# A nanobody against a PRD domain-containing protein from Atopobiaceae

A phenylalanine in a loop, among helices bearing both nonpolar and charged side chains, marked the site examined here. It belonged to the target, a PRD domain-containing protein from Atopobiaceae, and the binder was a nanobody of 115 residues. Nothing was tested at the bench: all structures and all effects on binding were computed.

Target sequence: MERDELDERIEVLRSCGFVDDAQARELEGMAEALVRECGVSRESEVLATLVTHVAAALRRVREGEPITPLAPETLQDVRESPVYEEALRIQRELLDIISTELPDAEKDFVLVHVGGLLLSQANE

Starting nanobody: QVQLQESGGGLVQAGGSLRLSCAASGSISSSYAVTWYRQAPGKQREWVATMFSGGFSDYASSVEGRFTLSRDNAKNTVYLQMNSLKPEDTAVYYCNLSQSGRQYWGQGTQVTVSS

Residues are numbered sequentially along each chain, not by an antibody scheme. In the starting model, target Phe18 was surrounded by the binder's framework residue Trp47 and its CDR2 residues Thr50, Phe52 and Asp58. Binder Asp58 also formed salt bridges with target Arg59 and Arg60, while binder Phe56 lay against target Thr52, His53 and Ala56. A script chose the mutations, and each mutant was built from, and compared with, the best sequence so far, called the working design.

## F52I

Judged against the starting nanobody, F52I conferred improved predicted binding. In CDR2, the phenylalanine had touched target Val12, Leu13, Cys16, Phe18 and Thr52, whereas isoleucine rested against Arg9 and Leu13. The smaller, branched hydrocarbon may have fitted more comfortably, although the contacts alone did not explain the gain. F52I was carried forward.

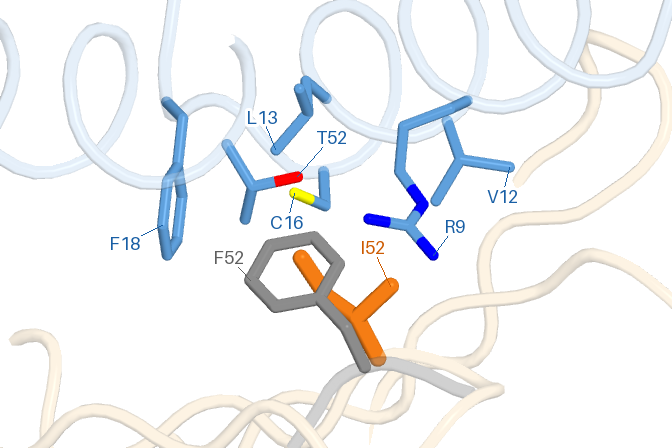
F52I beside target Arg9, Leu13 and Phe18, with the old side chain in gray, the new one in orange and target residues in blue. The close-ups each come from a single predicted structure, whose polar contacts are dashed; the text follows the consensus of the predictions, so the two can differ.

## F56M

F56M was expected to weaken binding. The CDR2 ring had by now come to lie on target Phe18 as well as Thr52, His53 and Ala56. Methionine kept the helical contacts but lost Phe18, suggesting that a flexible chain could not replace the packing between two aromatic rings. New contacts from binder Ser31 to target Glu8 and from binder Ile52 to target Thr52 did not compensate, and Phe56 stayed.

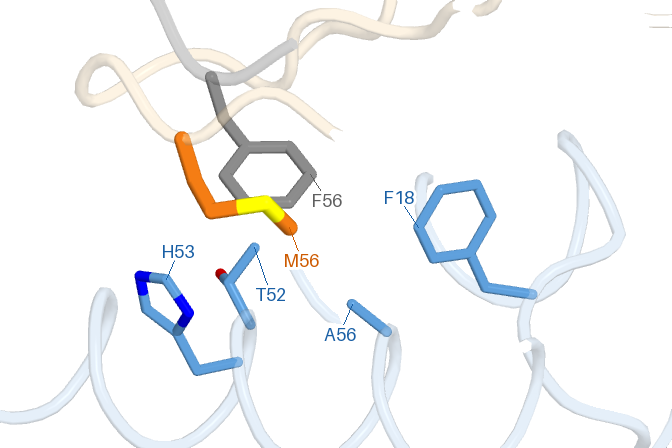
F56M with target Phe18, Thr52, His53 and Ala56.

## I52T and S53V

Together, I52T and S53V within CDR2 strongly disfavored modelled binding. Binder Ile52 had packed against target Arg9 and Leu13, and Ser53 had grazed Arg9, but the mutant could not be placed reliably. A hydroxyl introduced into nonpolar packing was a plausible cost, though this pair did not separate the two effects. Neither mutation was kept.

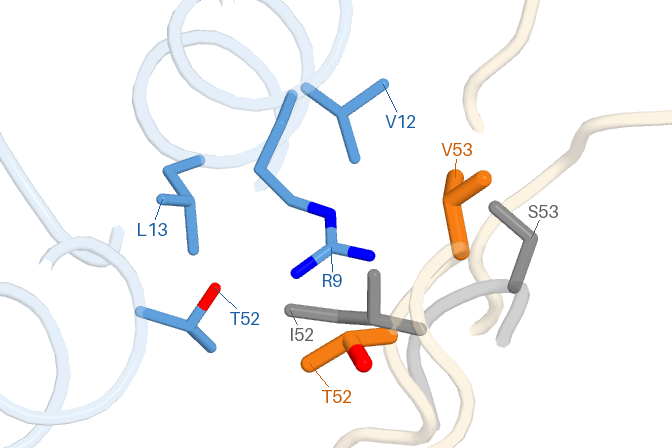
I52T and S53V laid onto the earlier pose, near target Arg9, Val12, Leu13 and Thr52.

## T50Q

The T50Q mutant was set against the working design, and its predicted binding was far inferior. Thr50 in CDR2 had sat against target Phe18, and with glutamine no dependable pose emerged. The longer, more polar side chain may have lacked room beside the ring. Threonine was retained.

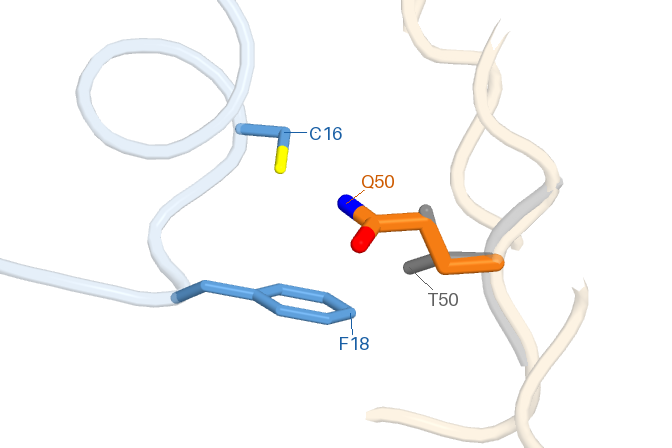
T50Q superimposed on the earlier pose, with target Cys16 and Phe18.

## F56T and G101S

Relative to the working design, F56T with G101S conferred greatly diminished binding in the prediction. Binder Phe56 had spanned target Phe18, Thr52, His53 and Ala56, while Gly101 in CDR3 had only brushed target Glu11. The mutant's placement was uncertain. Threonine seemed too short to cover the ring's patch, but the serine could also have contributed, and both were dropped.

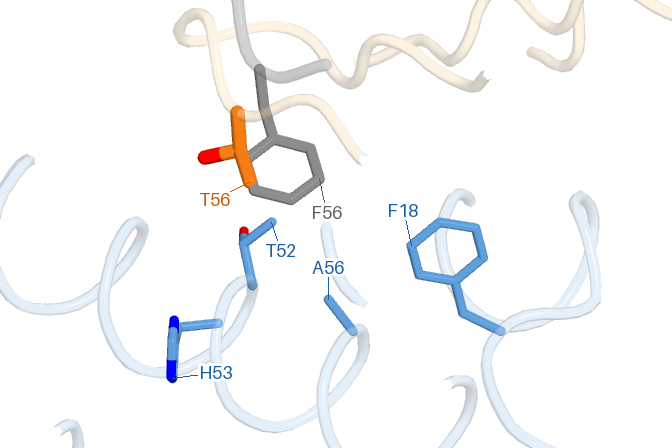
F56T facing target Phe18, Thr52, His53 and Ala56.

## S98G and G101S

S98G with G101S was expected to weaken binding severely. Ser98 in CDR3 had hydrogen-bonded to the backbone of target Ser15 and packed against Ser15 and Cys16, whereas binder Gly101 had scarcely reached target Glu11. No trustworthy complex was obtained. Either the loss of the hydroxyl or the relocation of a flexible glycine could have unsettled the loop, and the pair was discarded.

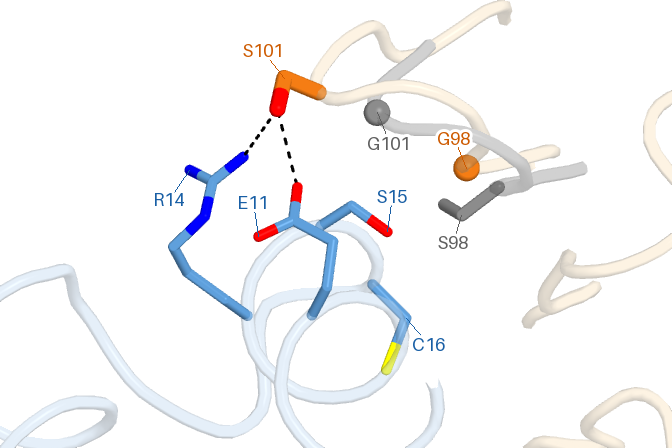
S98G and G101S near target Glu11, Arg14, Ser15 and Cys16.

## S53D and S100A

S53D in CDR2, combined with S100A in CDR3, favored predicted binding. Where binder Ser53 had hardly met target Arg9, aspartate formed a salt bridge and a backbone hydrogen bond with it. Binder position 100 made no lasting contact before or after. The charge pairing was therefore the likelier cause, although neither mutation was made alone here. Both entered the working design.

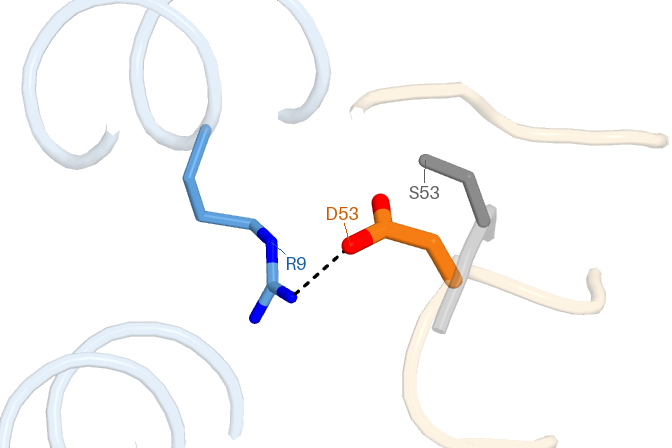
S53D beside target Arg9.

## S31D

When the S31D mutant was compared with the working design, its computed binding proved far poorer. Ser31 in CDR1 had leaned on target Glu8, and the mutant found no convincing pose. Repulsion between carboxylates was conceivable in this background, but there were no reliable contacts to confirm it. The working design was unchanged.

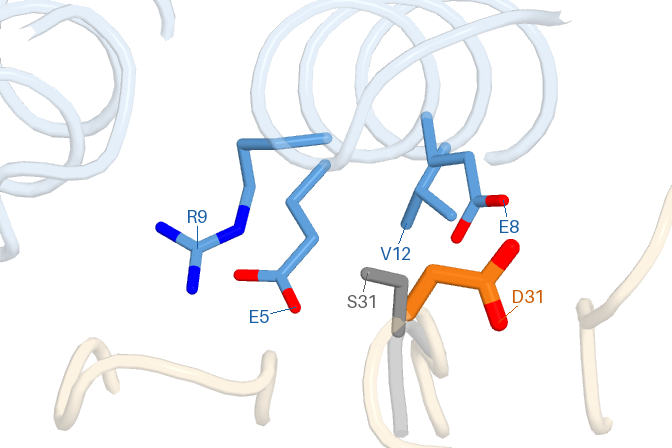
S31D laid onto the earlier pose, among target Glu5, Glu8, Arg9 and Val12.

## D53L

Judged against the working design, D53L conferred sharply diminished predicted binding. Binder Asp53 had held target Arg9 through a salt bridge and a backbone hydrogen bond, and with leucine the binding geometry became uncertain. Leucine has a similar branched shape but no charge, which suggested that the carboxylate mattered. Asp53 was kept.

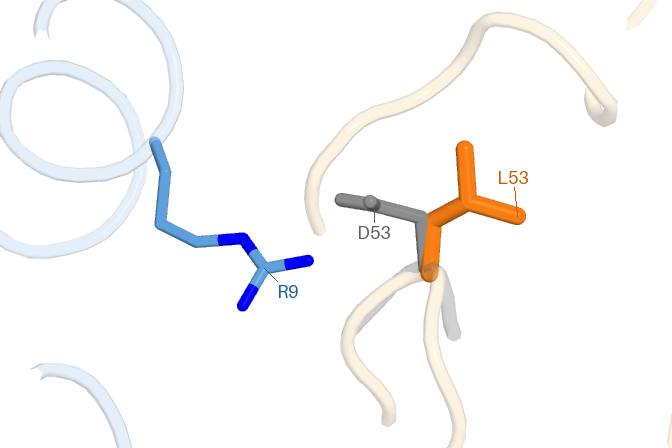
D53L overlaid on the earlier pose, next to target Arg9.

## S31Y

S31Y was expected to leave binding about as it was. Serine had touched only target Glu8, while tyrosine hydrogen-bonded to Glu5 and lay across Glu5, Glu8 and Arg9. Binder Ser29 gained a hydrogen bond to target Glu8, and binder Ser98 settled against target Ser15. However, binder Ile52 exchanged target Arg9 for Phe18, and binder Phe56 lost Phe18. The gains and losses apparently cancelled, and the tyrosine was not adopted.

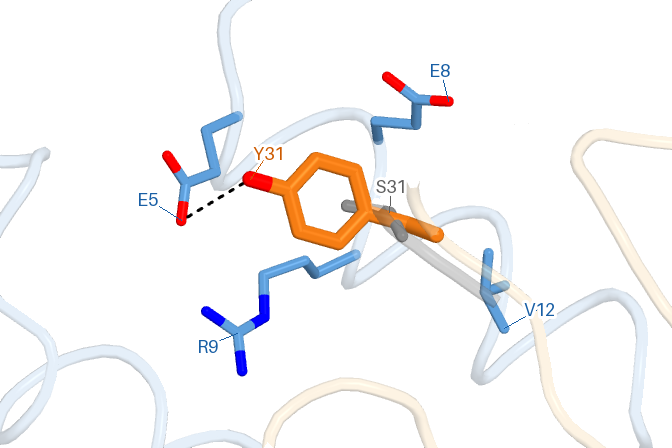
S31Y with target Glu5, Glu8, Arg9 and Val12.

## S98D

S98D within CDR3 heavily disfavored binding in the model. In the working design, the serine made only glancing contact with target Val12, Ser15 and Cys16. Aspartate formed a hydrogen bond to Ser15, but binder Phe56 parted from target Phe18. The new bond probably could not repay both the lost aromatic packing and the placement of a charge against an uncharged surface. Ser98 remained.

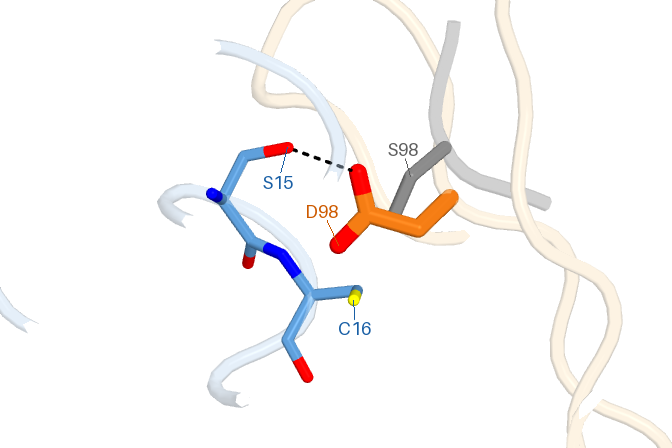
S98D beside target Ser15 and Cys16.

## T50S and G101Y

The mutant carrying T50S and G101Y was set against the working design, and its modelled binding was much inferior. Binder Thr50 had packed against target Phe18, and binder Gly101 had skimmed target Glu11; the mutant had no well-defined position. Serine removed a methyl group near the ring and tyrosine added bulk to CDR3, so either might have been responsible. Both were set aside.

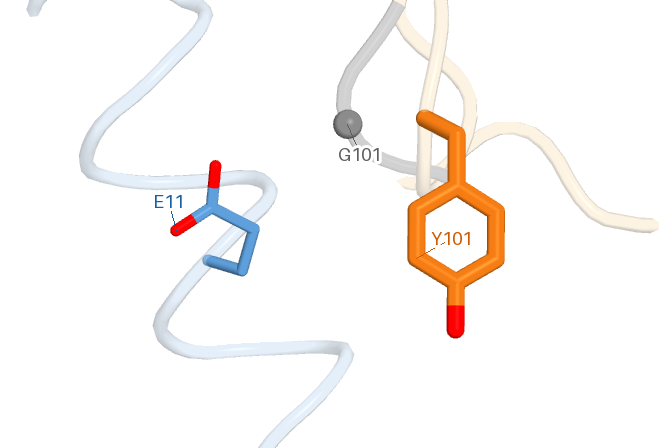
G101Y laid onto the earlier pose, near target Glu11.

## Q99L

Compared with the working design, Q99L conferred improved computed binding. Gln99 in CDR3 had made no steady contact, whereas Leu99 formed a backbone hydrogen bond with target Ser15. Binder Ser98 now packed against target Ser15 and Cys16, and binder Ala100 against target Glu11. Since a leucine side chain cannot form hydrogen bonds, it probably helped by seating the loop closer to the helix. Q99L was carried forward.

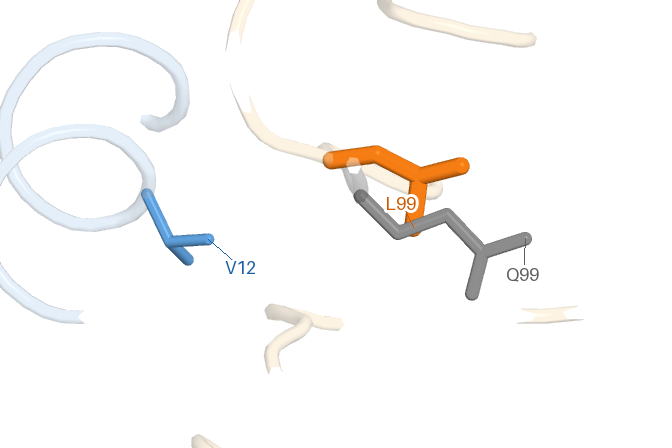
Q99L with target Val12.

## F56S

F56S was expected to weaken binding greatly. It removed the ring that had covered target Phe18, Thr52, His53 and Ala56, and no credible pose remained. With the milder loss from methionine and the severe loss from the threonine-containing pair, this pointed to a need for a large nonpolar side chain, preferably aromatic. The binder kept Phe56.

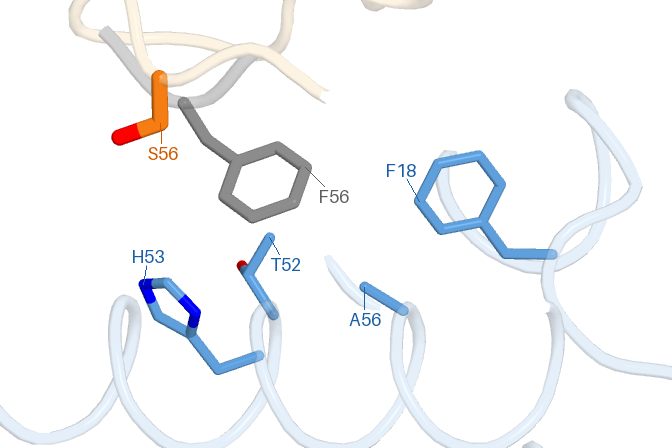
S56 of the F56S mutant laid onto the earlier pose, with target Phe18, Thr52, His53 and Ala56.

## S31D in the Q99L background

S31D within CDR1, now made with binder Leu99 present, strongly disfavored predicted binding. Ser31 had still rested on target Glu8, and once more the mutant could not be positioned with confidence. The change in CDR3 had evidently not made the aspartate acceptable, and this mutant was dropped.

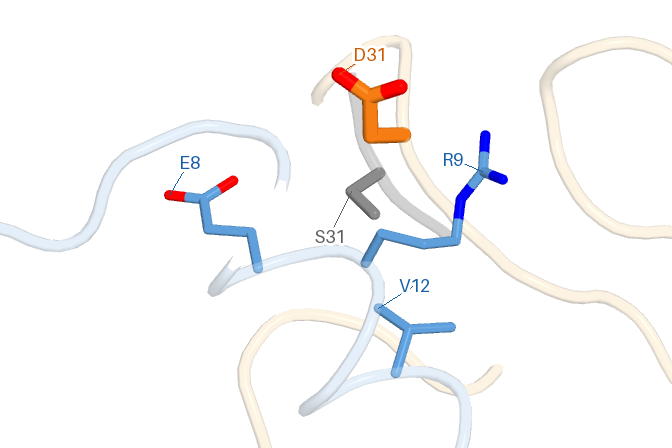
S31D superimposed on the earlier pose, beside target Glu8, Arg9 and Val12.

## I52T

Set against the working design, the I52T mutant was computed to bind far less well. Binder Ile52 had at this stage touched target Arg9 and Phe18, and threonine left the pose unresolved. Both side chains branch at the same carbon, so the loss was probably due to threonine's smaller size and polar hydroxyl. Isoleucine stayed.

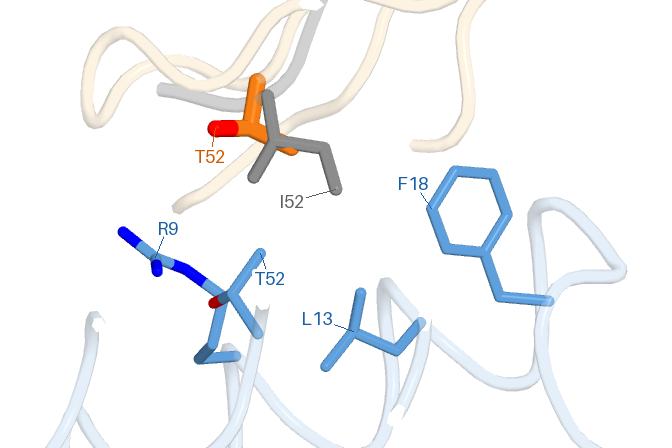
I52T laid onto the earlier pose, among target Arg9, Leu13, Phe18 and Thr52.

## S31D and G101R

Judged against the working design, S31D with G101R conferred improved predicted binding. Binder Ser31 had touched only target Glu8. Asp31 made a backbone hydrogen bond to Glu8, packed against Glu8, Arg9 and Val12, and formed a salt bridge with Arg9. Binder Asp53 lost its own salt bridge to that arginine, and binder Ala100 left target Glu11. Binder Gly101 had lightly met target Glu11 and Ser15, whereas Arg101 lay near the like charge of target Arg3.

S31D alone had fared very badly in this same background, so its outcome depended on G101R. The arginine's contacts did not explain why. It may have offset the added negative charge or altered CDR3, but it was never tried alone. Both mutations were kept.

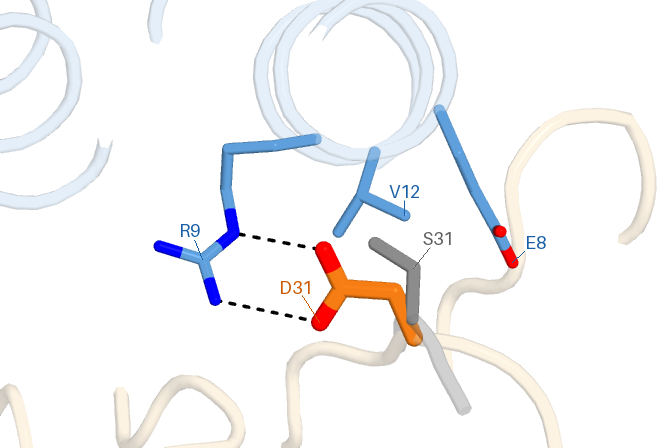
S31D with target Glu8, Arg9 and Val12.

## D53S

D53S was expected to weaken binding substantially. Binder Asp53 had retained its backbone hydrogen bond to target Arg9, while serine merely grazed target Val12. The pose shifted, separating binder Phe56 from target His53, breaking the salt bridge from binder Asp58 to target Arg59, and moving binder Arg101 away from target Arg3. Even without its salt bridge, Asp53 appeared to help hold CDR2 in register, and it was retained.

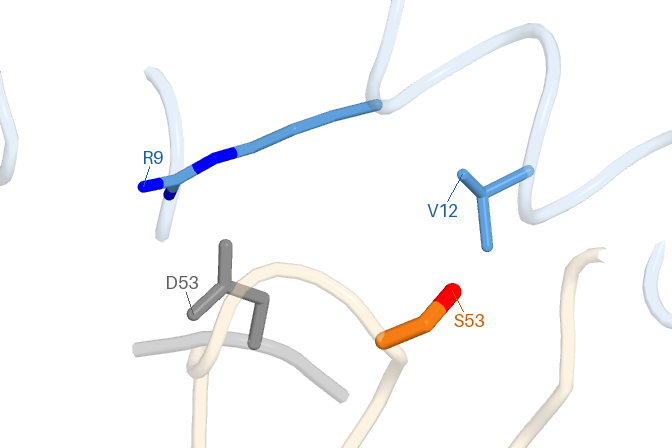
D53S near target Arg9 and Val12.

## The resulting design

The best design carried S31D, F52I, S53D, Q99L, S100A and G101R. Its predicted binding was far better than that of the starting nanobody, and its interface was modelled with confidence.

Final sequence: QVQLQESGGGLVQAGGSLRLSCAASGSISSDYAVTWYRQAPGKQREWVATMIDGGFSDYASSVEGRFTLSRDNAKNTVYLQMNSLKPEDTAVYYCNLSLARRQYWGQGTQVTVSS

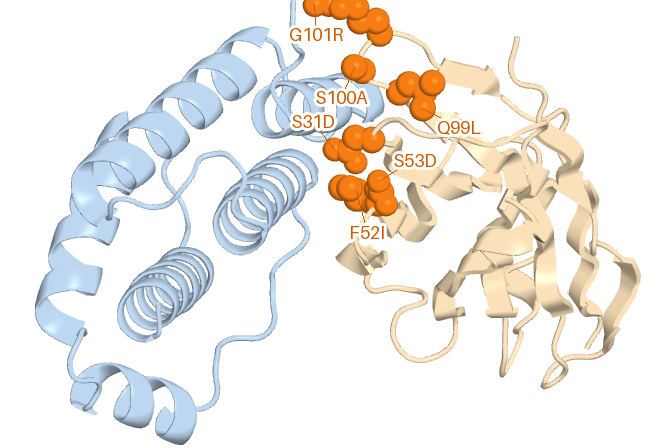
The whole final complex, with the target in pale blue, the binder in pale orange and the side chains that differ from the start as orange spheres.

## What the predictions favored

Around target Phe18, the predictions favored closely fitted, largely nonpolar packing from CDR2: threonine at binder position 50, isoleucine at 52 and an aromatic ring at 56. Charged residues flanked this patch. Binder Asp58, never varied, paired with target Arg59 and Arg60, while binder Asp53 and Asp31 engaged target Arg9, with Asp31 favored only in the company of binder Arg101. In CDR3, the preferred arrangement was a small, neutral serine at 98 against target Ser15 and Cys16, followed by a leucine at 99 with a backbone hydrogen bond to Ser15.

The changes to avoid in the binder were glutamine at 50, threonine at 52, loss of the aspartate at 53 or the ring at 56, a carboxylate at 98, and aspartate at 31 on its own. Extra contacts were not enough in themselves, and no mutant that separated binder Phe56 from target Phe18 improved predicted binding.